The target is the sulfurtransferase complex subunit TusC from Hahellaceae.

Target sequence: MQHSRHLAFVFLKPPYGRSLAADGLDMLLATAAFDQKITAIFLGSGLFNLLPGQSHDINMKNQTKAFASLPLFDVANVLVDEREIQRYGLNIEQFLLPVTAVSLASVREHLHAADHVHSF

Starting nanobody, numbered sequentially along the chain: QVQLQESGGGLVQPGGSLRLSCAASGRIFSWDLMSWFRQAPGKEREFVAVAQGKYDLTFYADSVQGRFTVSRDDAKNTVYLQMNSLKPEDTAVYYCAIVRFISPNIYEKYWGQGTQVTVSA

Predicted structure:
Amino acid sequence: MQHSRHLAFVFLKPPYGRSLAADGLDMLLATAAFDQKITAIFLGSGLFNLLPGQSHDINMKNQTKAFASLPLFDVANVLVDEREIQRYGLNIEQFLLPVTAVSLASVREHLHAADHVHSF
Amino acid sequence: QVQLQESGGGLVQPGGSLRLSCAASGRIFSWDLMSWFRQAPGKEREFVAVAQGKYDLTFYADSVQGRFTVSRDDAKNTVYLQMNSLKPEDTAVYYCAIVRFISPNIYEKYWGQGTQVTVSA
Repeated sequence: MQHSRHLAFVFLKPPYGRSLAADGLDMLLATAAFDQKITAIFLGSGLFNLLPGQSHDINMKNQTKAFASLPLFDVANVLVDEREIQRYGLNIEQFLLPVTAVSLASVREHLHAADHVHSF
Repeated sequence: QVQLQESGGGLVQPGGSLRLSCAASGRIFSWDLMSWFRQAPGKEREFVAVAQGKYDLTFYADSVQGRFTVSRDDAKNTVYLQMNSLKPEDTAVYYCAIVRFISPNIYEKYWGQGTQVTVSA
């Protein structure tokens, strides 16, 4: 009998610079096609993947739109580091989708519960 | 609970156009993800397009980018899919779907009954 796995995708980098976020998004979407339980976690500069106006490059802009649509692909949780929200003076309503702001302790609990963790 | 009804499907020649509509039974909200999926015979259901009203965002599957346009008419609680330059590979049952946020990370997904699109000479 097949069982759904719980996968955690941790995004540490902004939508530009190294393009690791693009690779992480591609893997997340490919994995979502196989009925996996997915949690997406945005830490540090990774939170910029969920904000408007972060890139002038049309490809990066399309990537941000895909992140905003994560619930459509049955992503169970979209979590953002509450400390970075405060650090950058952000309002939770500025994000491109409704997100949950979490403590680092909560992030650790999600990572411990996951069968696999991928970071980008 | 939201009920969805698709319309506008049919038979069309390659290179032709169709416009699909999906009427929601109730009010649609700006955060709702109004989307289209399709399922070809013998294949799994696949994502086509999504429109989010809060930030006027649209996102498309690579296979339809540049040919299909999703749009919303909030006054009519309706989402549209304009399909241009249709190919035989676009033949499928097209489903409307709404993802509605109840709260962050708690959402409900509603599906329509589907409408058949057939692209054939």

All structures and binding outcomes described here are predicted, not measured.

## Variant 1: F101I/Y107R

F101I/Y107R is a poorer predicted binder than the starting nanobody, which serves as the template. Both new CDR3 residues keep their predecessors' contacts, with target Pro71 and Pro98 for Ile101, and with Pro71 and the Val75 backbone for Arg107. The cost may lie nearby, where binder Asn105 and Lys109 lose hydrogen bonds to the target backbone.

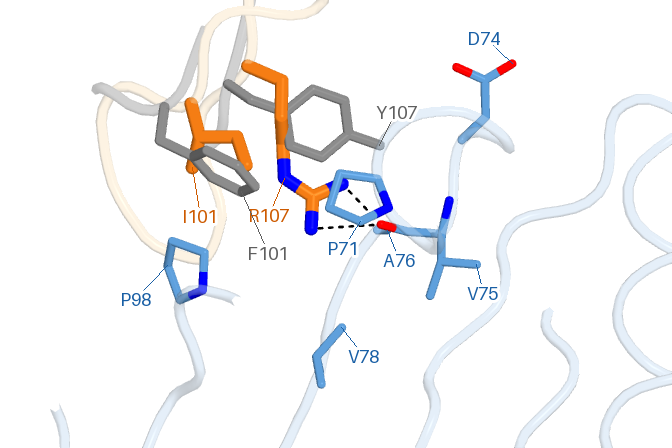
F101I/Y107R near target Pro71, Val75 and Pro98, with old side chains gray, new ones orange and target residues blue. Each close-up shows one of several predicted models, with close polar atoms joined by dashes; the text counts only contacts that most of the models share.

## Variant 2: L57R/F101W

L57R/F101W greatly underperforms the template in silico, and no reliable complex emerges. In the template, Leu57 lies against target Leu96, and Phe101 against target Pro71 and Pro98. A charge beside the leucine or a larger ring beside the prolines could each disturb this nonpolar fit.

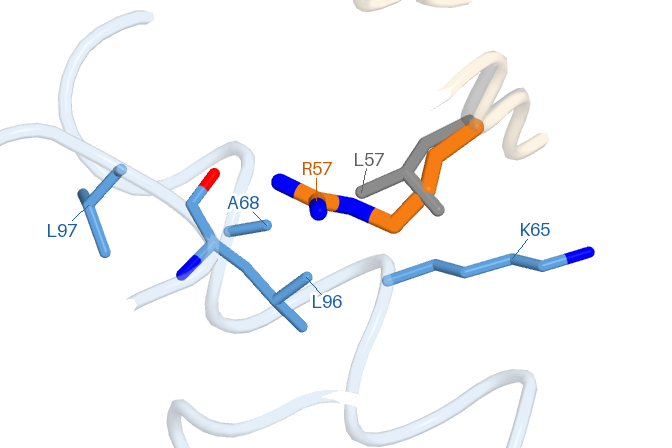
L57R laid onto the template's pose, near target Lys65 and Leu96.

## Variant 3: Y55F/F101M

Y55F/F101M outperforms the template in silico and takes its place. Without the hydroxyl, binder residue 55 gives up a hydrogen bond to the target Glu93 backbone, but its ring now meets Phe95 as well as Leu96. The flexible Met101 keeps target Pro98 and loses Pro71. Broader nonpolar contact in CDR2 may outweigh the lost bond, although neither replacement is tested alone.

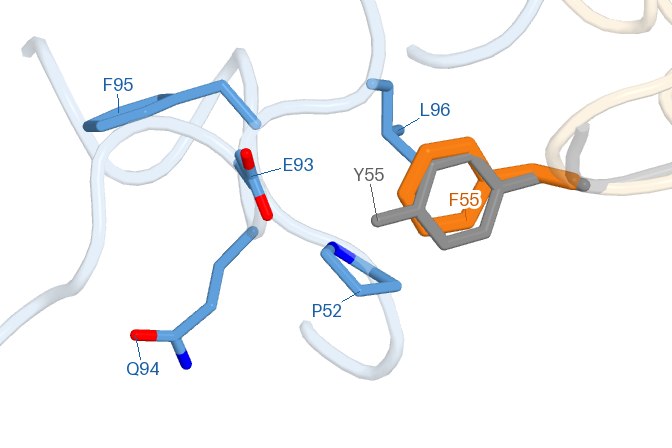
Y55F beside target Glu93, Phe95 and Leu96.

## Variant 4: W31S/Q52F

W31S/Q52F is a far poorer predicted binder and cannot be placed with confidence. The template's Trp31 covers target Leu96, Leu97 and Pro98, while its Gln52 hydrogen-bonds to the Leu96 backbone. Serine offers little surface and a phenyl ring cannot make that bond, so the hold on this loop probably suffers in both ways.

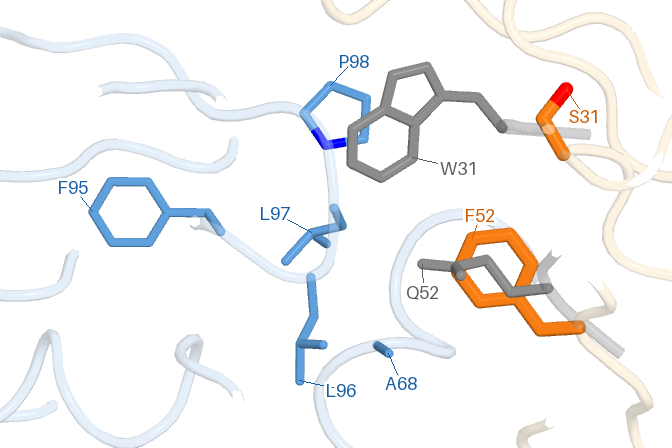
W31S/Q52F at the target loop from Phe95 to Pro98.

## Variant 5: F59K/V99A/Y107V

With F59K/V99A/Y107V, the nanobody underperforms badly in silico, and its position is uncertain. Binder Phe59 normally rests against target Asn62, Lys65, Ala66 and Phe73, while binder Val99 and Tyr107 both touch target Pro71. Adding charge at the first site and shrinking side chains at the second plausibly removes too much hydrophobic contact.

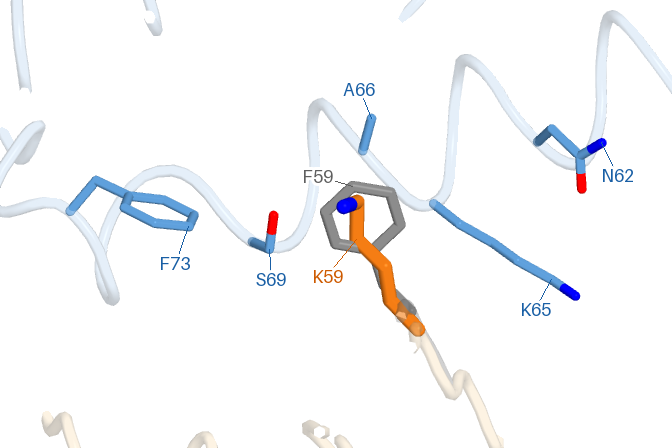
F59K near target Asn62, Lys65, Ala66 and Phe73.

## Variant 6: T58N/F59W

T58N/F59W is a better predicted binder and becomes the template. The indole of Trp59 keeps target Lys65, Ala66 and Phe73, leaves Asn62, and reaches Leu29 and Ser69. Binder Asn58 forms a backbone hydrogen bond to target Lys65, which threonine only grazed. The larger ring may cover this surface more fully, though the two contributions are not separated here.

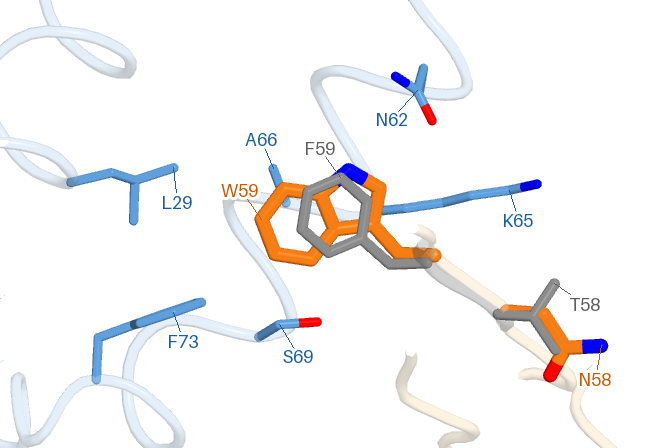
T58N/F59W with target Leu29, Lys65, Ser69 and Phe73.

## Variant 7: W31Y/Y107V

W31Y/Y107V underperforms the template in silico. Tyr31 preserves contact with target Leu96 through Pro98 and adds hydrogen bonds to the Glu93 and Phe95 backbone. Val107 still meets target Pro71 and Ala76. Elsewhere some contacts form, while binder Ser35, Phe47 and Leu57 lose others. This mixed picture does not clearly explain the decline.

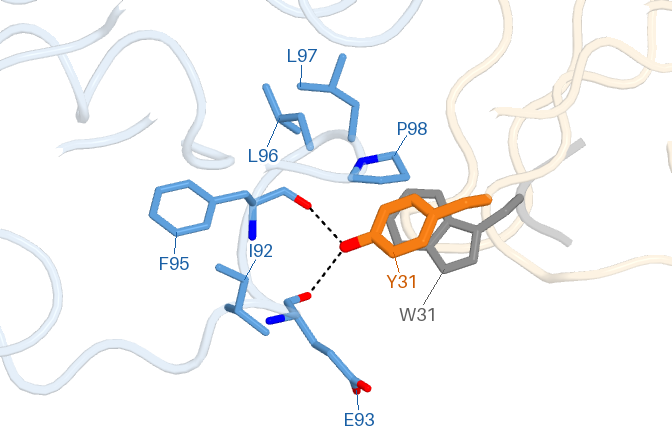
W31Y beside target Glu93, Phe95 and Leu96.

## Variant 8: L33E/Y107E

L33E/Y107E gives a much poorer predicted binder, with no dependable binding mode. The template's Leu33 sits against target Ser69, Pro71 and Leu72, and its Tyr107 against Pro71 and Ala76. Carboxylates are probably costly to bury on this largely nonpolar surface, and target Asp74 may also repel Glu107.

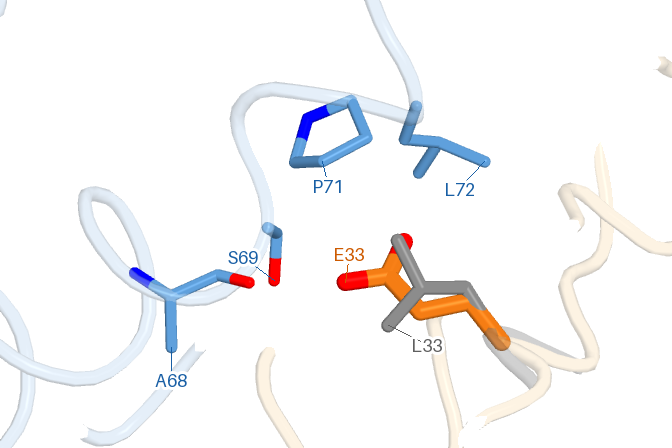
L33E laid onto the template's pose, near target Ser69, Pro71 and Leu72.

## Variant 9: L33F/S35Y/N105G

In silico, L33F/S35Y/N105G underperforms by a wide margin and finds no convincing placement. Binder Leu33 and Ser35 already touch target Leu72, so aromatic rings here may overcrowd the site. Glycine also removes the side chain through which binder Asn105 hydrogen-bonds to target Thr100.

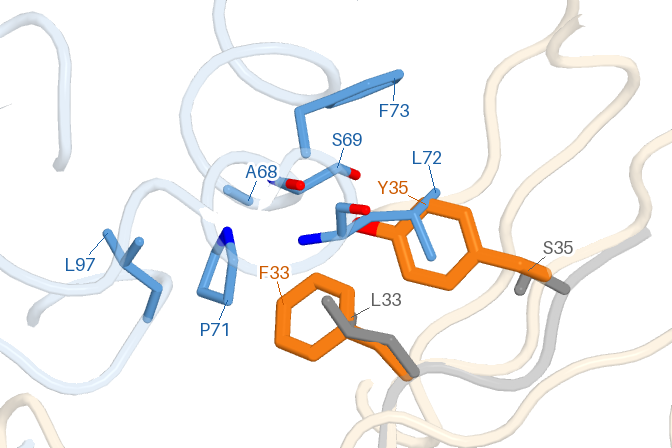
L33F/S35Y laid onto the template's pose, around target Pro71 and Leu72.

## Variant 10: W31Y/V99I/Y107V

W31Y/V99I/Y107V is a poorer predicted binder than the template. Tyr31 again bonds to the target backbone, and Ile99 meets target Pro71 and Leu72 just as valine does. The extra carbon does not rescue the pair from variant 7. In both variants, binder Ser35 loses target Leu72 and binder Phe47 loses target Phe73, which may contribute.

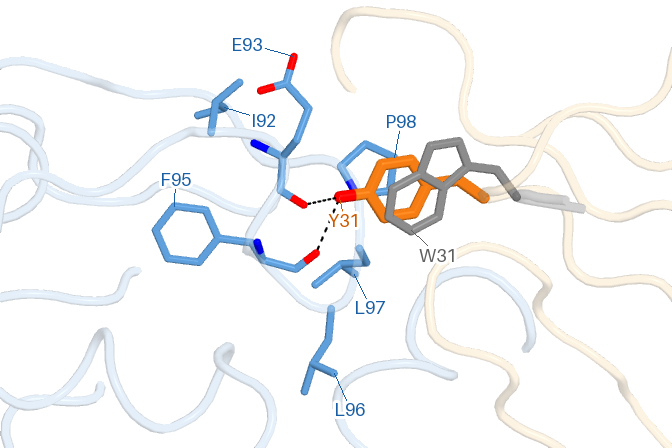
W31Y with target Glu93 and Phe95 through Pro98.

## Variant 11: N58T/Y107K

N58T/Y107K underperforms in silico. The restored Thr58 keeps the backbone hydrogen bond to target Lys65, so that bond does not require asparagine. Lys107 leaves target Pro71 and Ala76 for Asp74 and the Val75 backbone. This suggests that nonpolar contact at position 107 is worth more than an approach to the acid.

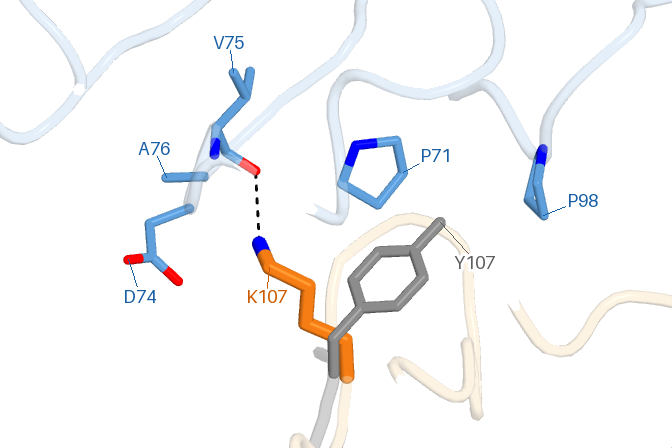
Y107K near target Pro71, Asp74, Val75 and Ala76.

## Variant 12: F55V/W59I/N105Y

A far poorer predicted binder results from F55V/W59I/N105Y, and its interface cannot be modelled reliably. The binder loses the rings that meet target Phe95 and Leu96 and the surface around Lys65, along with the asparagine that bonds to Thr100. Valine and isoleucine are hydrophobic but may be too short to substitute.

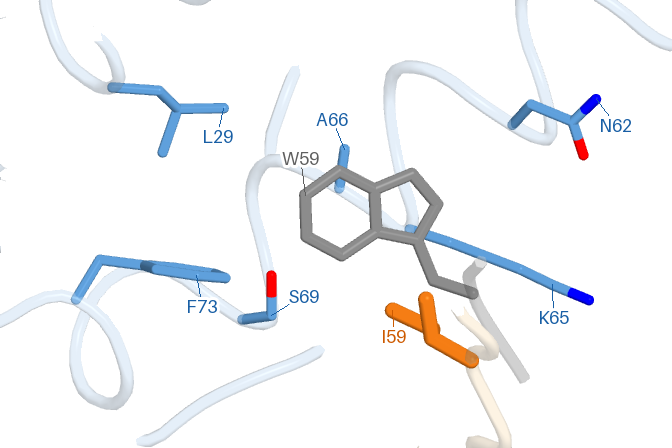
W59I near target Lys65, Ala66, Ser69 and Phe73.

## Variant 13: Q52V/N105E/K109I

Q52V/N105E/K109I sharply underperforms in silico, leaving no trustworthy complex. In the template, Gln52 bonds to the target Leu96 backbone, Asn105 to target Thr100, and Lys109 to the target Leu72 backbone and Asp74 carboxylate. Valine and isoleucine side chains cannot make such bonds, so lost polar anchoring is a likely cause.

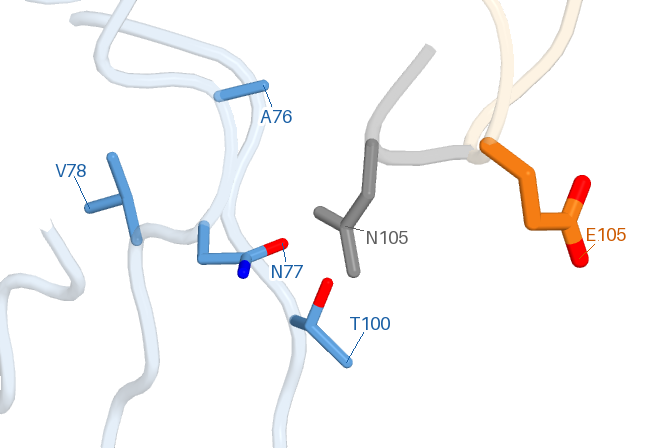
N105E laid onto the template's pose, near target Asn77, Val78 and Thr100.

## Variant 14: V50A/Y107V/E108R

V50A/Y107V/E108R outperforms the template in silico and is carried forward. Ala50 still touches target Leu72, and Val107 meets target Asp74 as well as Pro71 and Ala76. Arg108, like the glutamate before it, makes no lasting target contact.

Farther away, binder Lys54 gains a salt bridge to target Glu93, and binder Trp31 trades Leu96 for Glu93 and a bond to the Phe95 backbone. The nanobody may be settling differently. Binder Ser35 loses target Leu72 here too, so that contact seems dispensable. Since Y107V also appears in poorer variants, it cannot be credited alone.

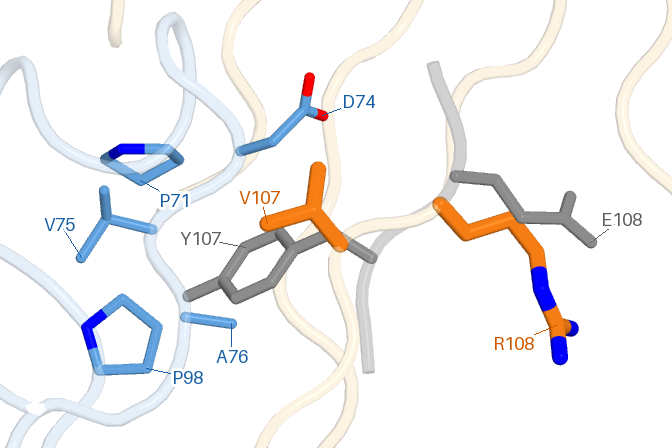
Y107V/E108R with target Pro71, Asp74 and Ala76.

## Variant 15: W31I/W59N

W31I/W59N is a much poorer predicted binder than the new template and has no well-defined placement. Each tryptophan combines broad contact with a hydrogen bond to the target backbone, Trp31 at target Phe95 and Trp59 at target Lys65. The smaller replacements probably cannot fill both roles.

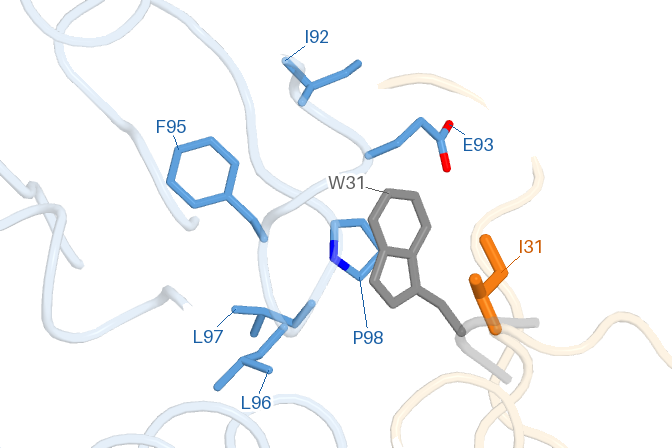
W31I laid onto the template's pose, near target Glu93, Phe95 and Pro98.

## Variant 16: W31Y/V99I

W31Y/V99I performs about level with the template in silico and is not retained. Tyr31 bonds to the backbone of target Glu93 and Phe95 and covers Leu96 through Pro98, while Ile99 adds target Leu72. Tyrosine appears an adequate substitute for tryptophan in this setting, but the added contacts bring no evident gain.

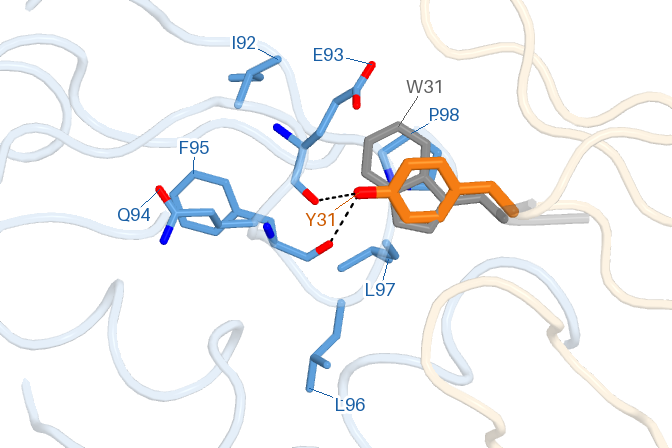
W31Y along target Ile92 through Pro98.

## Variant 17: V99I/I106V

V99I/I106V is a comparable predicted binder, and the template stands. Ile99 again reaches target Leu72 in addition to Pro71, and binder residue 106 only brushes target Ala76 with either side chain. Both positions seem to tolerate a small change in aliphatic size.

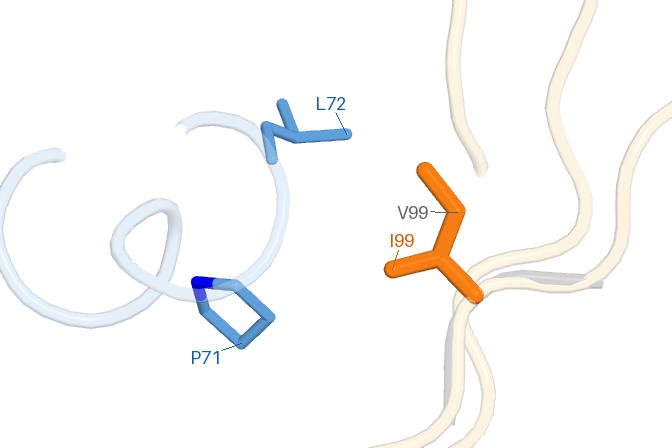
V99I beside target Pro71 and Leu72.

## What the predictions favor

The best design is variant 14, a far better predicted binder than the start. It carries V50A/Y55F/T58N/F59W/F101M/Y107V/E108R.

Final sequence: QVQLQESGGGLVQPGGSLRLSCAASGRIFSWDLMSWFRQAPGKEREFVAAAQGKFDLNWYADSVQGRFTVSRDDAKNTVYLQMNSLKPEDTAVYYCAIVRMISPNIVRKYWGQGTQVTVSA

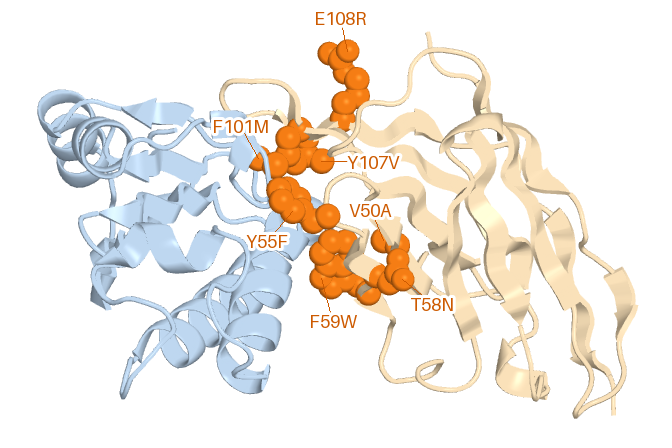
The final complex, with TusC pale blue, the nanobody pale orange and side chains that differ from the start as orange spheres.

The predictions favor a nonpolar center over target Pro71 and Leu72, supplied by binder Leu33, Phe47, Ala50, Val99, Met101 and Val107. Aromatic rings flank it. Tryptophan, or tyrosine in the final setting, at binder position 31 and phenylalanine at 55 cover the target stretch from Glu93 to Pro98, while tryptophan at 59 lies along the helix bearing Lys65, Ala68 and Ser69. Polar anchors complete the modelled interface, with binder Gln52 bonding to the target Leu96 backbone and binder Lys54 and Lys109 pairing with target Glu93 and Asp74.

The predictions disfavor small side chains at binder positions 31, 55 and 59, charge at 33, 57, 59 or 107, bulky rings at 33 and 35, and nonpolar replacements at 52 and 109. Each of these warnings is inferred from combined replacements, so the share of any single position remains uncertain.